Nanobody variants against the bacterial protein C0603_09020

The target is C0603_09020, a bacterial protein of the UPF0102 family. Its sequence, which may cover only one domain, is: MSLLFGNKGEKKATDFLKKKGYKLLDKNYRCKYGEIDIIMEIGDILVFIEVKARSSEKYGLGYESVTTSKQEKLLKTAQTYMSENGERAARFDVVSIDGDKITHIENAF

The site runs along a helical face from target T68 to E84. Beside it lie strand residues Y29 to C31, F48 and A90 to F92, and loop residues that include K32, Y33 and E87.

The binder is a 120-residue nanobody that starts as: DVQLVESGGGLVQAGGSLGLSCAASGTIRRILFTGWYRQAPGKQREMVATSVSSSLQAYADSAKGRFTISRDNAKNTVYLQMNSLKPEDTAVYYCNYLITTRNGPDQDYWGQGTQVTVSS

In silico complex, binder last:
Amino acid sequence: MSLLFGNKGEKKATDFLKKKGYKLLDKNYRCKYGEIDIIMEIGDILVFIEVKARSSEKYGLGYESVTTSKQEKLLKTAQTYMSENGERAARFDVVSIDGDKITHIENAF
Amino acid sequence: DVQLVESGGGLVQAGGSLGLSCAASGTIRRILFTGWYRQAPGKQREMVATSVSSSLQAYADSAKGRFTISRDNAKNTVYLQMNSLKPEDTAVYYCNYLITTRNGPDQDYWGQGTQVTVSS
Repeated sequence: MSLLFGNKGEKKATDFLKKKGYKLLDKNYRCKYGEIDIIMEIGDILVFIEVKARSSEKYGLGYESVTTSKQEKLLKTAQTYMSENGERAARFDVVSIDGDKITHIENAF
Repeated sequence: DVQLVESGGGLVQAGGSLGLSCAASGTIRRILFTGWYRQAPGKQREMVATSVSSSLQAYADSAKGRFTISRDNAKNTVYLQMNSLKPEDTAVYYCNYLITTRNGPDQDYWGQGTQVTVSS
């Protein structure tokens, strides 16, 4: 769809995670290696989040996992963020949005 | 300027374990990314495990639950502990370091590779 749908998905993910006690630190962080949709924290843990807006065409978390090529880019991007903002315990999560249904996968890779 | 020393490969029976190590030496500004890759005969090189910190790693599906990447930053060494090995894990294993530079593109360094052979 459009950038408007992507913005709505990221807002839904952000609002959902805020209700779970996460604090927003940054959105749409970019560096030369790639970009990260949402960066939040919960307690002492830094959480890098990929938002997937999935239609009801298919339901399969394993099939929708982040590819190894994208994982490498996300890791390099996350390290760049931490080099600028401080090293902390960190993880990558996925938030999958299928219409009104939101699925949060902690430690997605 | 940067040299990589790989060790730990060899022949092992299916179900066994091996530990690989890769030490980087020389002029190292900052290690941005490190990982282990493998290449079996007739196949393309594939990622096995990668790491940017002690708490942020990624694994290929074929490695999850069996392999563990770790780092010793004081020694500039990355490790791959491989458990529950299968004949399909037979390959040459390569370590990779991505290291920042002062005034240019970051540089990839690759080891010469170490053979891992898993017999059935």

Numbering is sequential along each chain, not by an antibody scheme. All structures and binding effects described here are computed, and none is measured in a laboratory. Every swap is in the binder, and each variant is compared with the working design, the best one so far.

L56T, in CDR2, is predicted to be strongly deleterious. The leucine rests against target F48, L75 and A90 to F92, and with threonine the nanobody cannot be placed reliably. This largely nonpolar patch probably needs more reach and hydrophobic surface than a short, hydroxyl-bearing side chain offers.

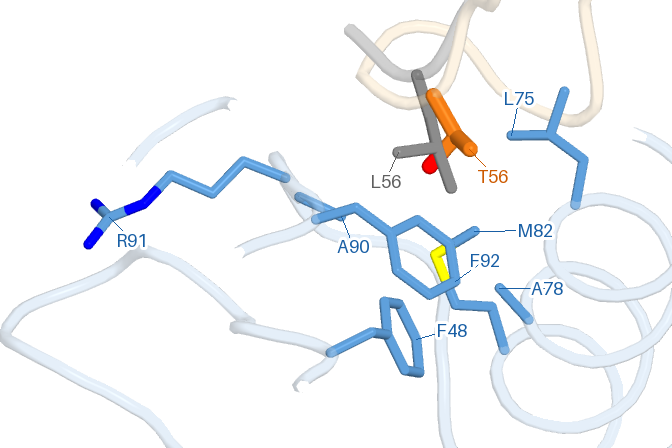
L56T laid onto the earlier pose near target F48, L75 and F92, with the old side chain gray, the new one orange and target residues blue. Here and below, any dashes link polar atoms that lie close in one sampled model; the description keeps to bonds found in a majority of the models.

A58P, also in CDR2, underperforms in silico. The alanine lies against target Q71, while the proline variant has no dependable binding geometry. Proline removes a backbone NH and restricts the chain, which may disturb the segment carrying binder L56.

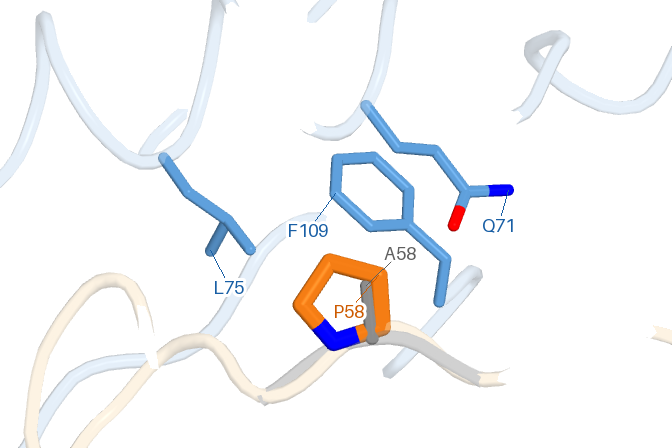
A58P laid onto the earlier pose, with target Q71, L75 and F109.

Together, F33K, T50V and L56W are computed to be highly unfavorable, and the complex is left uncertain. In CDR1, binder F33 covers target E72, L75 and K76, whereas T50 in CDR2 only grazes E72 and L75. Trading that ring for a charge could be costly, as could fitting tryptophan into the leucine's place, but the effects cannot be separated.

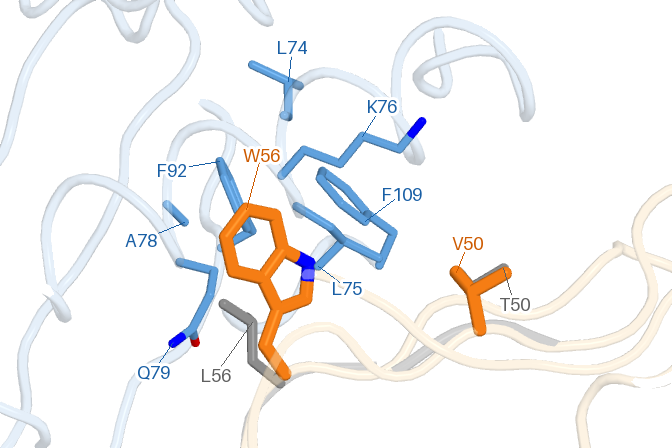
L56W and T50V laid onto the earlier pose, with target L75, Q79 and F92.

The CDR2 combination V52K, L56F and A58G underperforms by a wide margin in silico, with no trustworthy placement. Binder V52 normally sits against target L75 and Q79. Lysine brings charge to that snug contact, phenylalanine reshapes the side chain facing target F48, and glycine gives up the methyl group against Q71. Any of these could be responsible.

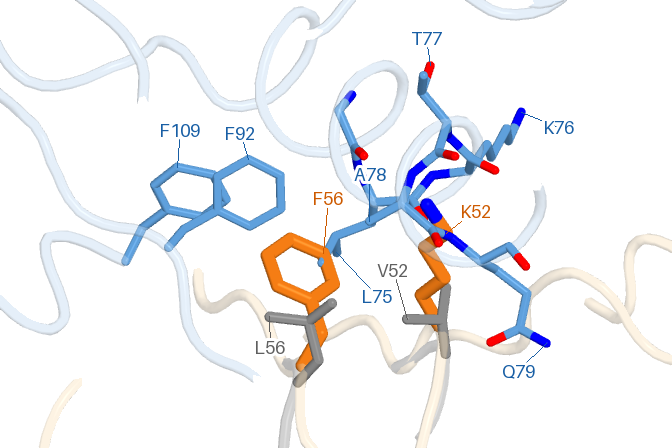
L56F and V52K laid onto the earlier pose, with target L75, Q79 and F92.

A strongly deleterious effect is predicted for V52L, A58M and D106L, which leave the docking unresolved. The CDR2 swaps add bulk against the target helix. In CDR3, leucine can make neither the aspartate's salt bridge to target K32 nor its hydrogen bond to target Y33. Crowding and lost polar contacts are both plausible causes.

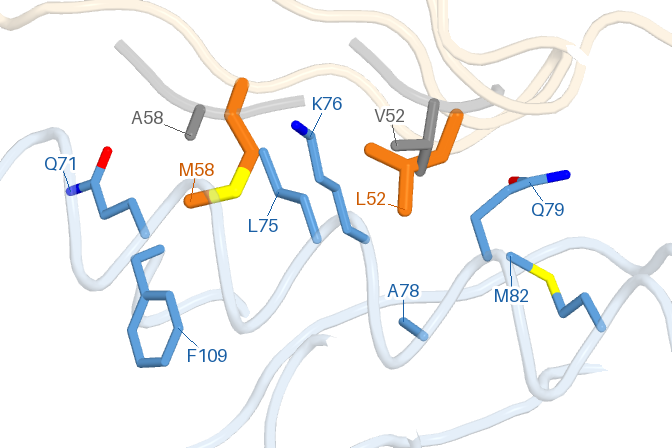
V52L and A58M, with target Q71, L75 and Q79.

T50K alone is computed to be very unfavorable. The threonine makes only glancing contact with target E72 and L75, and although lysine could in principle pair with E72, no convincing complex emerges. A lightly engaged position may still have little room for a long, charged side chain.

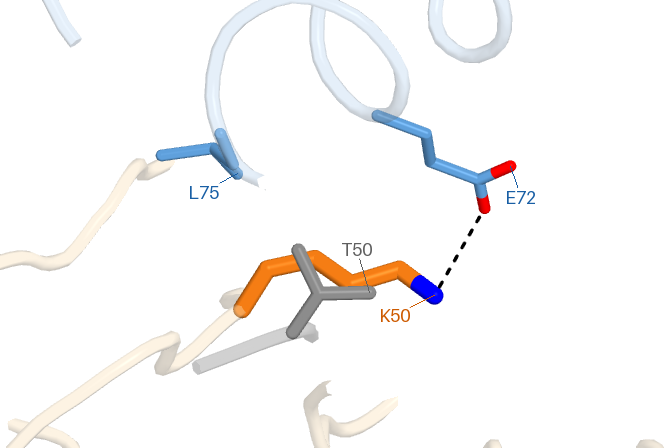
T50K, with target E72 and L75.

L32F, in CDR1, outperforms the working design in silico. The phenylalanine keeps the leucine's contacts with target Y33 and Q79 and adds K76, suggesting that a broad ring spans this surface better. In CDR2, binder A58 gains target L75, L56 exchanges L75 for M82, and S55 loses its hydrogen bond to the target A90 backbone. L32F joins the working design.

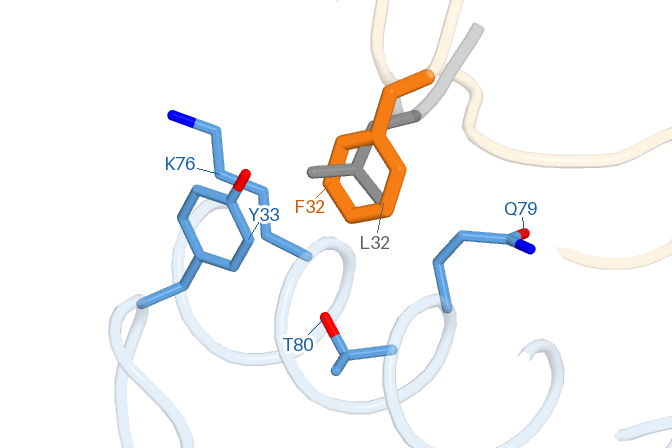
L32F, with target Y33, K76 and Q79.

With T50P, V52L and Q57Y, the prediction is strongly deleterious and the binding mode unclear. Binder T50 and Q57 only brush the helix near target L75, while V52 sits firmly against it. This is another loss involving V52L, but proline's backbone constraint or tyrosine's bulk could also account for it.

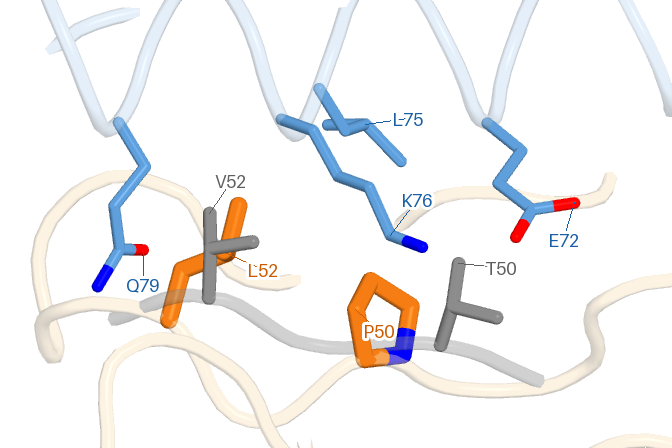
V52L and T50P, with target E72, L75 and Q79.

F32N, S53I and D106P together fall far short in silico, and no reliable arrangement is found. Asparagine removes the ring lying against target Y33, K76 and Q79, and proline removes the side-chain bonds to target K32 and Y33. Binder S53 had only skimmed target Q79 and E87. Losing contacts from CDR1 and CDR3 at once may be too much.

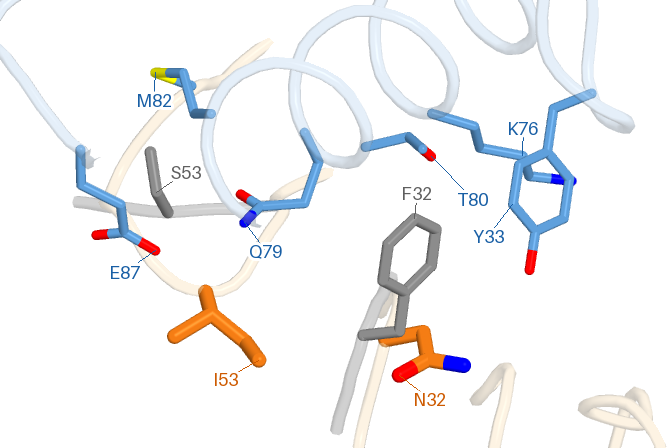
F32N and S53I laid onto the earlier pose, with target Y33, Q79 and E87.

The set F33Y, I99F and D106S is predicted to be strongly beneficial, and the nanobody shifts on the target. Binder Y33 keeps target L75 and K76 and trades E72 for Q79. In CDR3, F99 reaches target S83, where isoleucine had no lasting contact. S106 gives up the salt bridge but hydrogen-bonds to target K32 and Y33, so a charge appears unnecessary there.

Elsewhere, binder I31 gains target M82, T100 gains target Y33, and S55 recovers its bond to the A90 backbone, while F32 loses its contacts. The gain may come from this reseating as a whole and cannot be assigned to one swap. All three are carried forward.

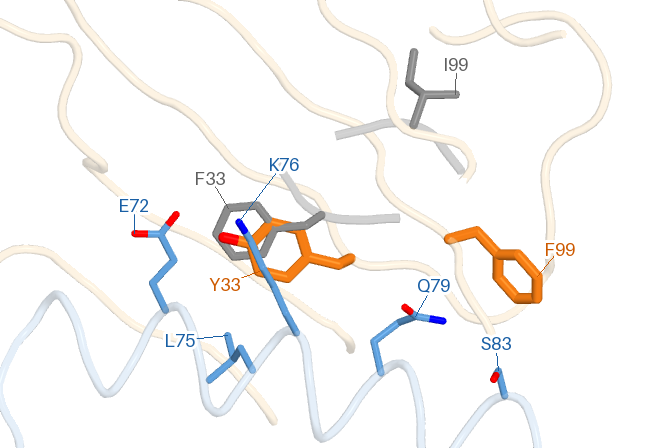
F33Y and I99F, with target L75, K76, Q79 and S83.

T100D, in CDR3, is computed to be highly unfavorable. The threonine lies against target Y33 and T80, and its backbone hydrogen-bonds to Q79 and S83. Aspartate instead forms a salt bridge with target K32 and a hydrogen bond with target Y33. The backbone bonds disappear, as do the contacts of binder I31 with M82, Y33 with Q79, and F99 with S83. The new charge pair seems a poor exchange for that hold on the helix.

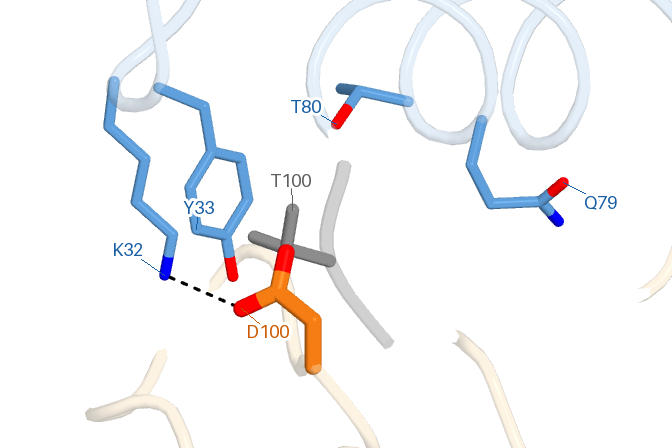
T100D, with target K32, Y33, Q79 and T80.

Combining I31P, S55Y and T100N underperforms badly in silico. Binder P31 lacks the isoleucine's contacts with target M82 and E87, and Y55 lies against R88 and A89 in place of the serine's bond to A90. N100 bonds to target K32 and Y33 but lacks the backbone bonds to Q79 and S83. Binder F32 regains its contacts, while Y33 and F99 lose helix contacts. The pattern resembles that of T100D, though no single swap can be blamed.

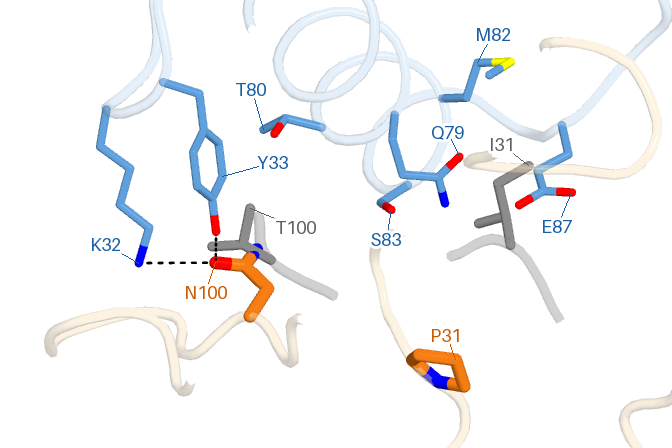
T100N and I31P, with target K32, Y33, M82 and E87.

For Y59V, F99I and P105H, the computed effect is very unfavorable, and the pose moves. Binder position 59 stays marginal near target Q71, and 105 has no stable contact with either residue. Isoleucine at 99 loses target S83, and binder I31, Y33 and T100 also give up contacts, despite new hydrogen bonds from binder R30 and F32. The ring at 99 may help hold the earlier seating, but it is not changed alone.

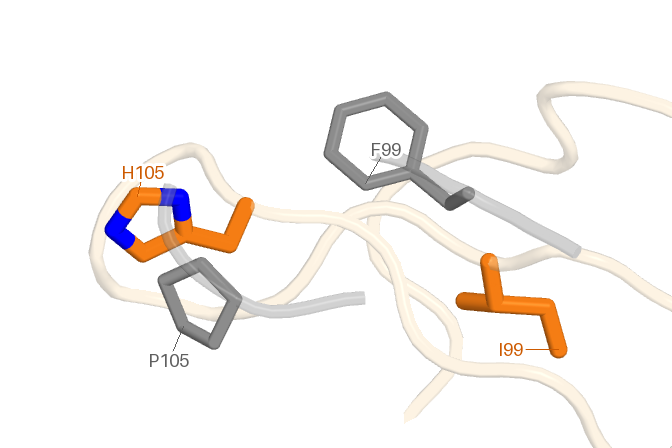
F99I and P105H with the old binder laid onto the new pose, and no target residue close enough to draw.

Y33W is predicted to be severely deleterious and yields no credible complex. The binder's tyrosine fits against target L75, K76 and Q79. Since phenylalanine also docks from this position, the likely problem is the size and shape of tryptophan's double ring.

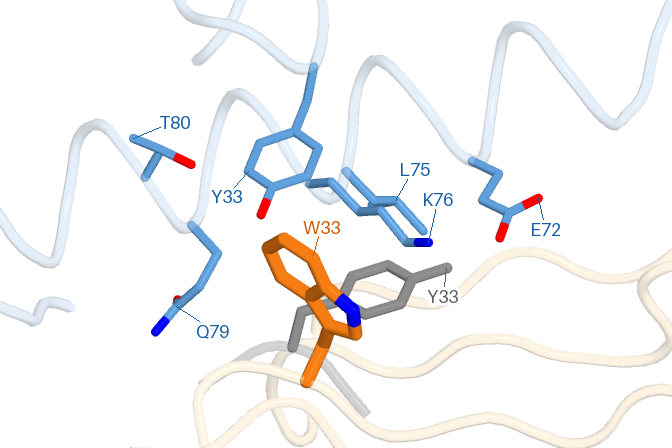
Binder Y33W, with target L75, K76 and Q79.

I31P, T100N and T101S together are computed to be favorable. Binder P31 keeps target M82 and E87 and adds a backbone hydrogen bond to Q79. N100 retains the backbone bonds to Q79 and S83 and hydrogen-bonds to T80. S101 loosens the threonine's contact with target E84, while binder R102 gains contact with E84 and a hydrogen bond to target Y29. Binder V52 also reaches M82, and S106 loses its bond to target Y33.

I31P and T100N also appeared in a losing variant, which had S55Y and lacked T101S. Their effect therefore depends on context: Y55 may have been harmful, S101 may let CDR3 settle, or both. These three swaps enter the working design.

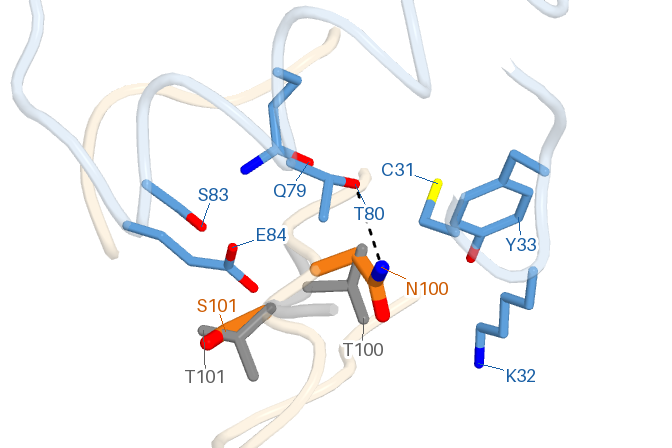
T100N and T101S, with target Y33, T80, S83 and E84.

The swaps A58F, L98I and F99L underperform heavily in silico. Binder F58 extends to target F92 and F109, and N100 and S106 gain hydrogen bonds. However, I98 only grazes target Y33 and K76, which leucine contacted fully, L99 loses S83, and R102 loses its bond to Y29 and its salt bridge with E84. The added CDR2 contacts apparently do not offset these CDR3 losses.

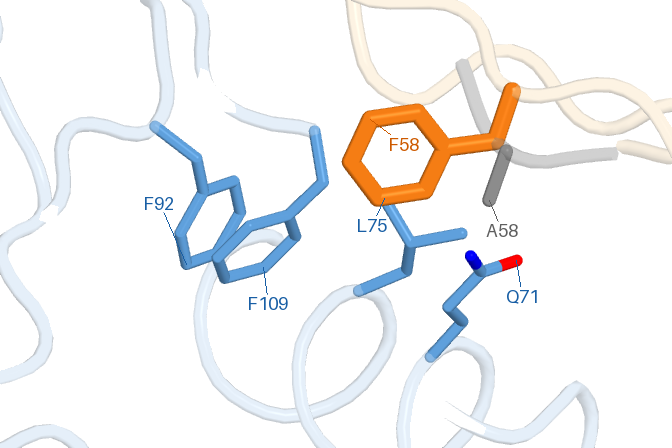
A58F, with target Q71, L75, F92 and F109.

V52Q, S55Y and L56Y are predicted to be strongly deleterious, with the nanobody's position undetermined. Glutamine puts a polar group against target L75, Q79 and M82. The tyrosines replace the serine bonded to the A90 backbone and the leucine against F48, A90 and R91. CDR2 seems to fit too closely for this much added bulk and polarity, though the individual costs are unknown.

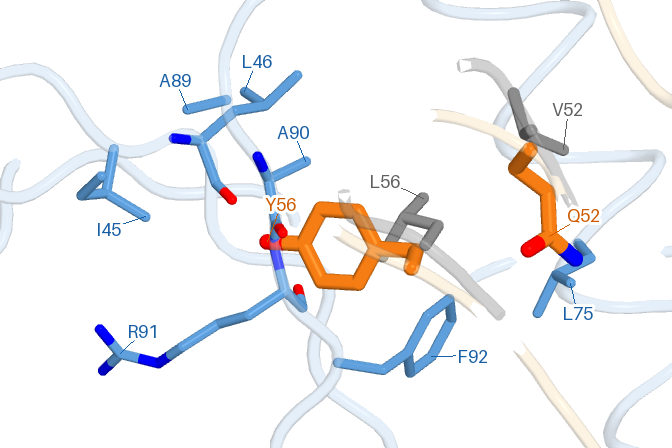
L56Y and V52Q laid onto the earlier pose, with target L75, A90, R91 and F92.

F99G, S101G and S106N, all in CDR3, are computed to be very unfavorable. Binder G99 loses target S83, G101 remains marginal, and N106 lacks the serine's hydrogen bond to K32. Binder N100 also loses its bond to T80, and R102 its contact with C31. The glycines may leave the loop too flexible to support these interactions.

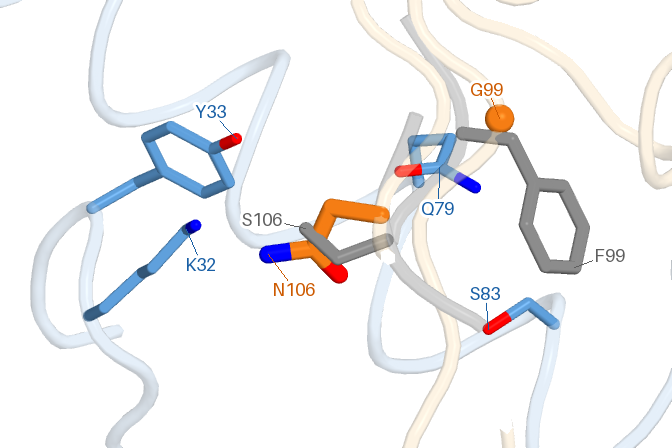
S106N and F99G, with target K32, Y33, Q79 and S83.

The best design overall carries I31P, L32F, F33Y, I99F, T100N, T101S and D106S. It far outperforms the start in silico, and its interface is predicted with confidence. Its sequence is: DVQLVESGGGLVQAGGSLGLSCAASGTIRRPFYTGWYRQAPGKQREMVATSVSSSLQAYADSAKGRFTISRDNAKNTVYLQMNSLKPEDTAVYYCNYLFNSRNGPSQDYWGQGTQVTVSS

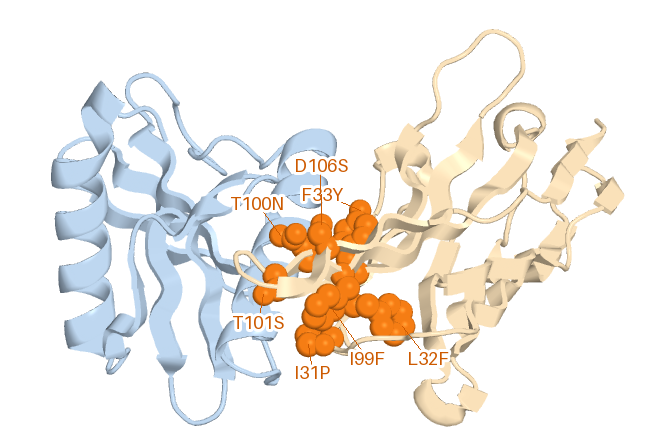
The final complex, with the target pale blue, the binder pale orange and side chains that differ from the start as orange spheres.

The predictions favor a binder that covers the target helix and holds both flanks. On one flank, they favor leucine at binder 56 against target F48, A90 and R91, with compact V52 and A58 against L75, and S55 bonded to the A90 backbone. Along the helix, they favor a single aromatic ring at 33 over L75, K76 and Q79, P31 against M82 and E87, and F99 against S83. Binder F32 helps when introduced but has no steady contact in the final pose. Framework Y37 and M47 meet target E72 and T68, and were never varied.

On the other flank, the predictions favor L98 against target Y33 and K76, an uncharged polar residue at 100 with its backbone bonded to Q79 and S83, and serine at 106 bonded to K32. Binder R102 reaches target Y29 to C31 and pairs with E84. The isolated swaps argue against threonine at 56, proline at 58, lysine at 50, tryptophan at 33 and aspartate at 100. With less certainty, the combined swaps argue against enlarging CDR2 side chains or removing the ring at 99. Extra contacts are not predicted to pay off when they come at the expense of the hold on target Q79 to E84.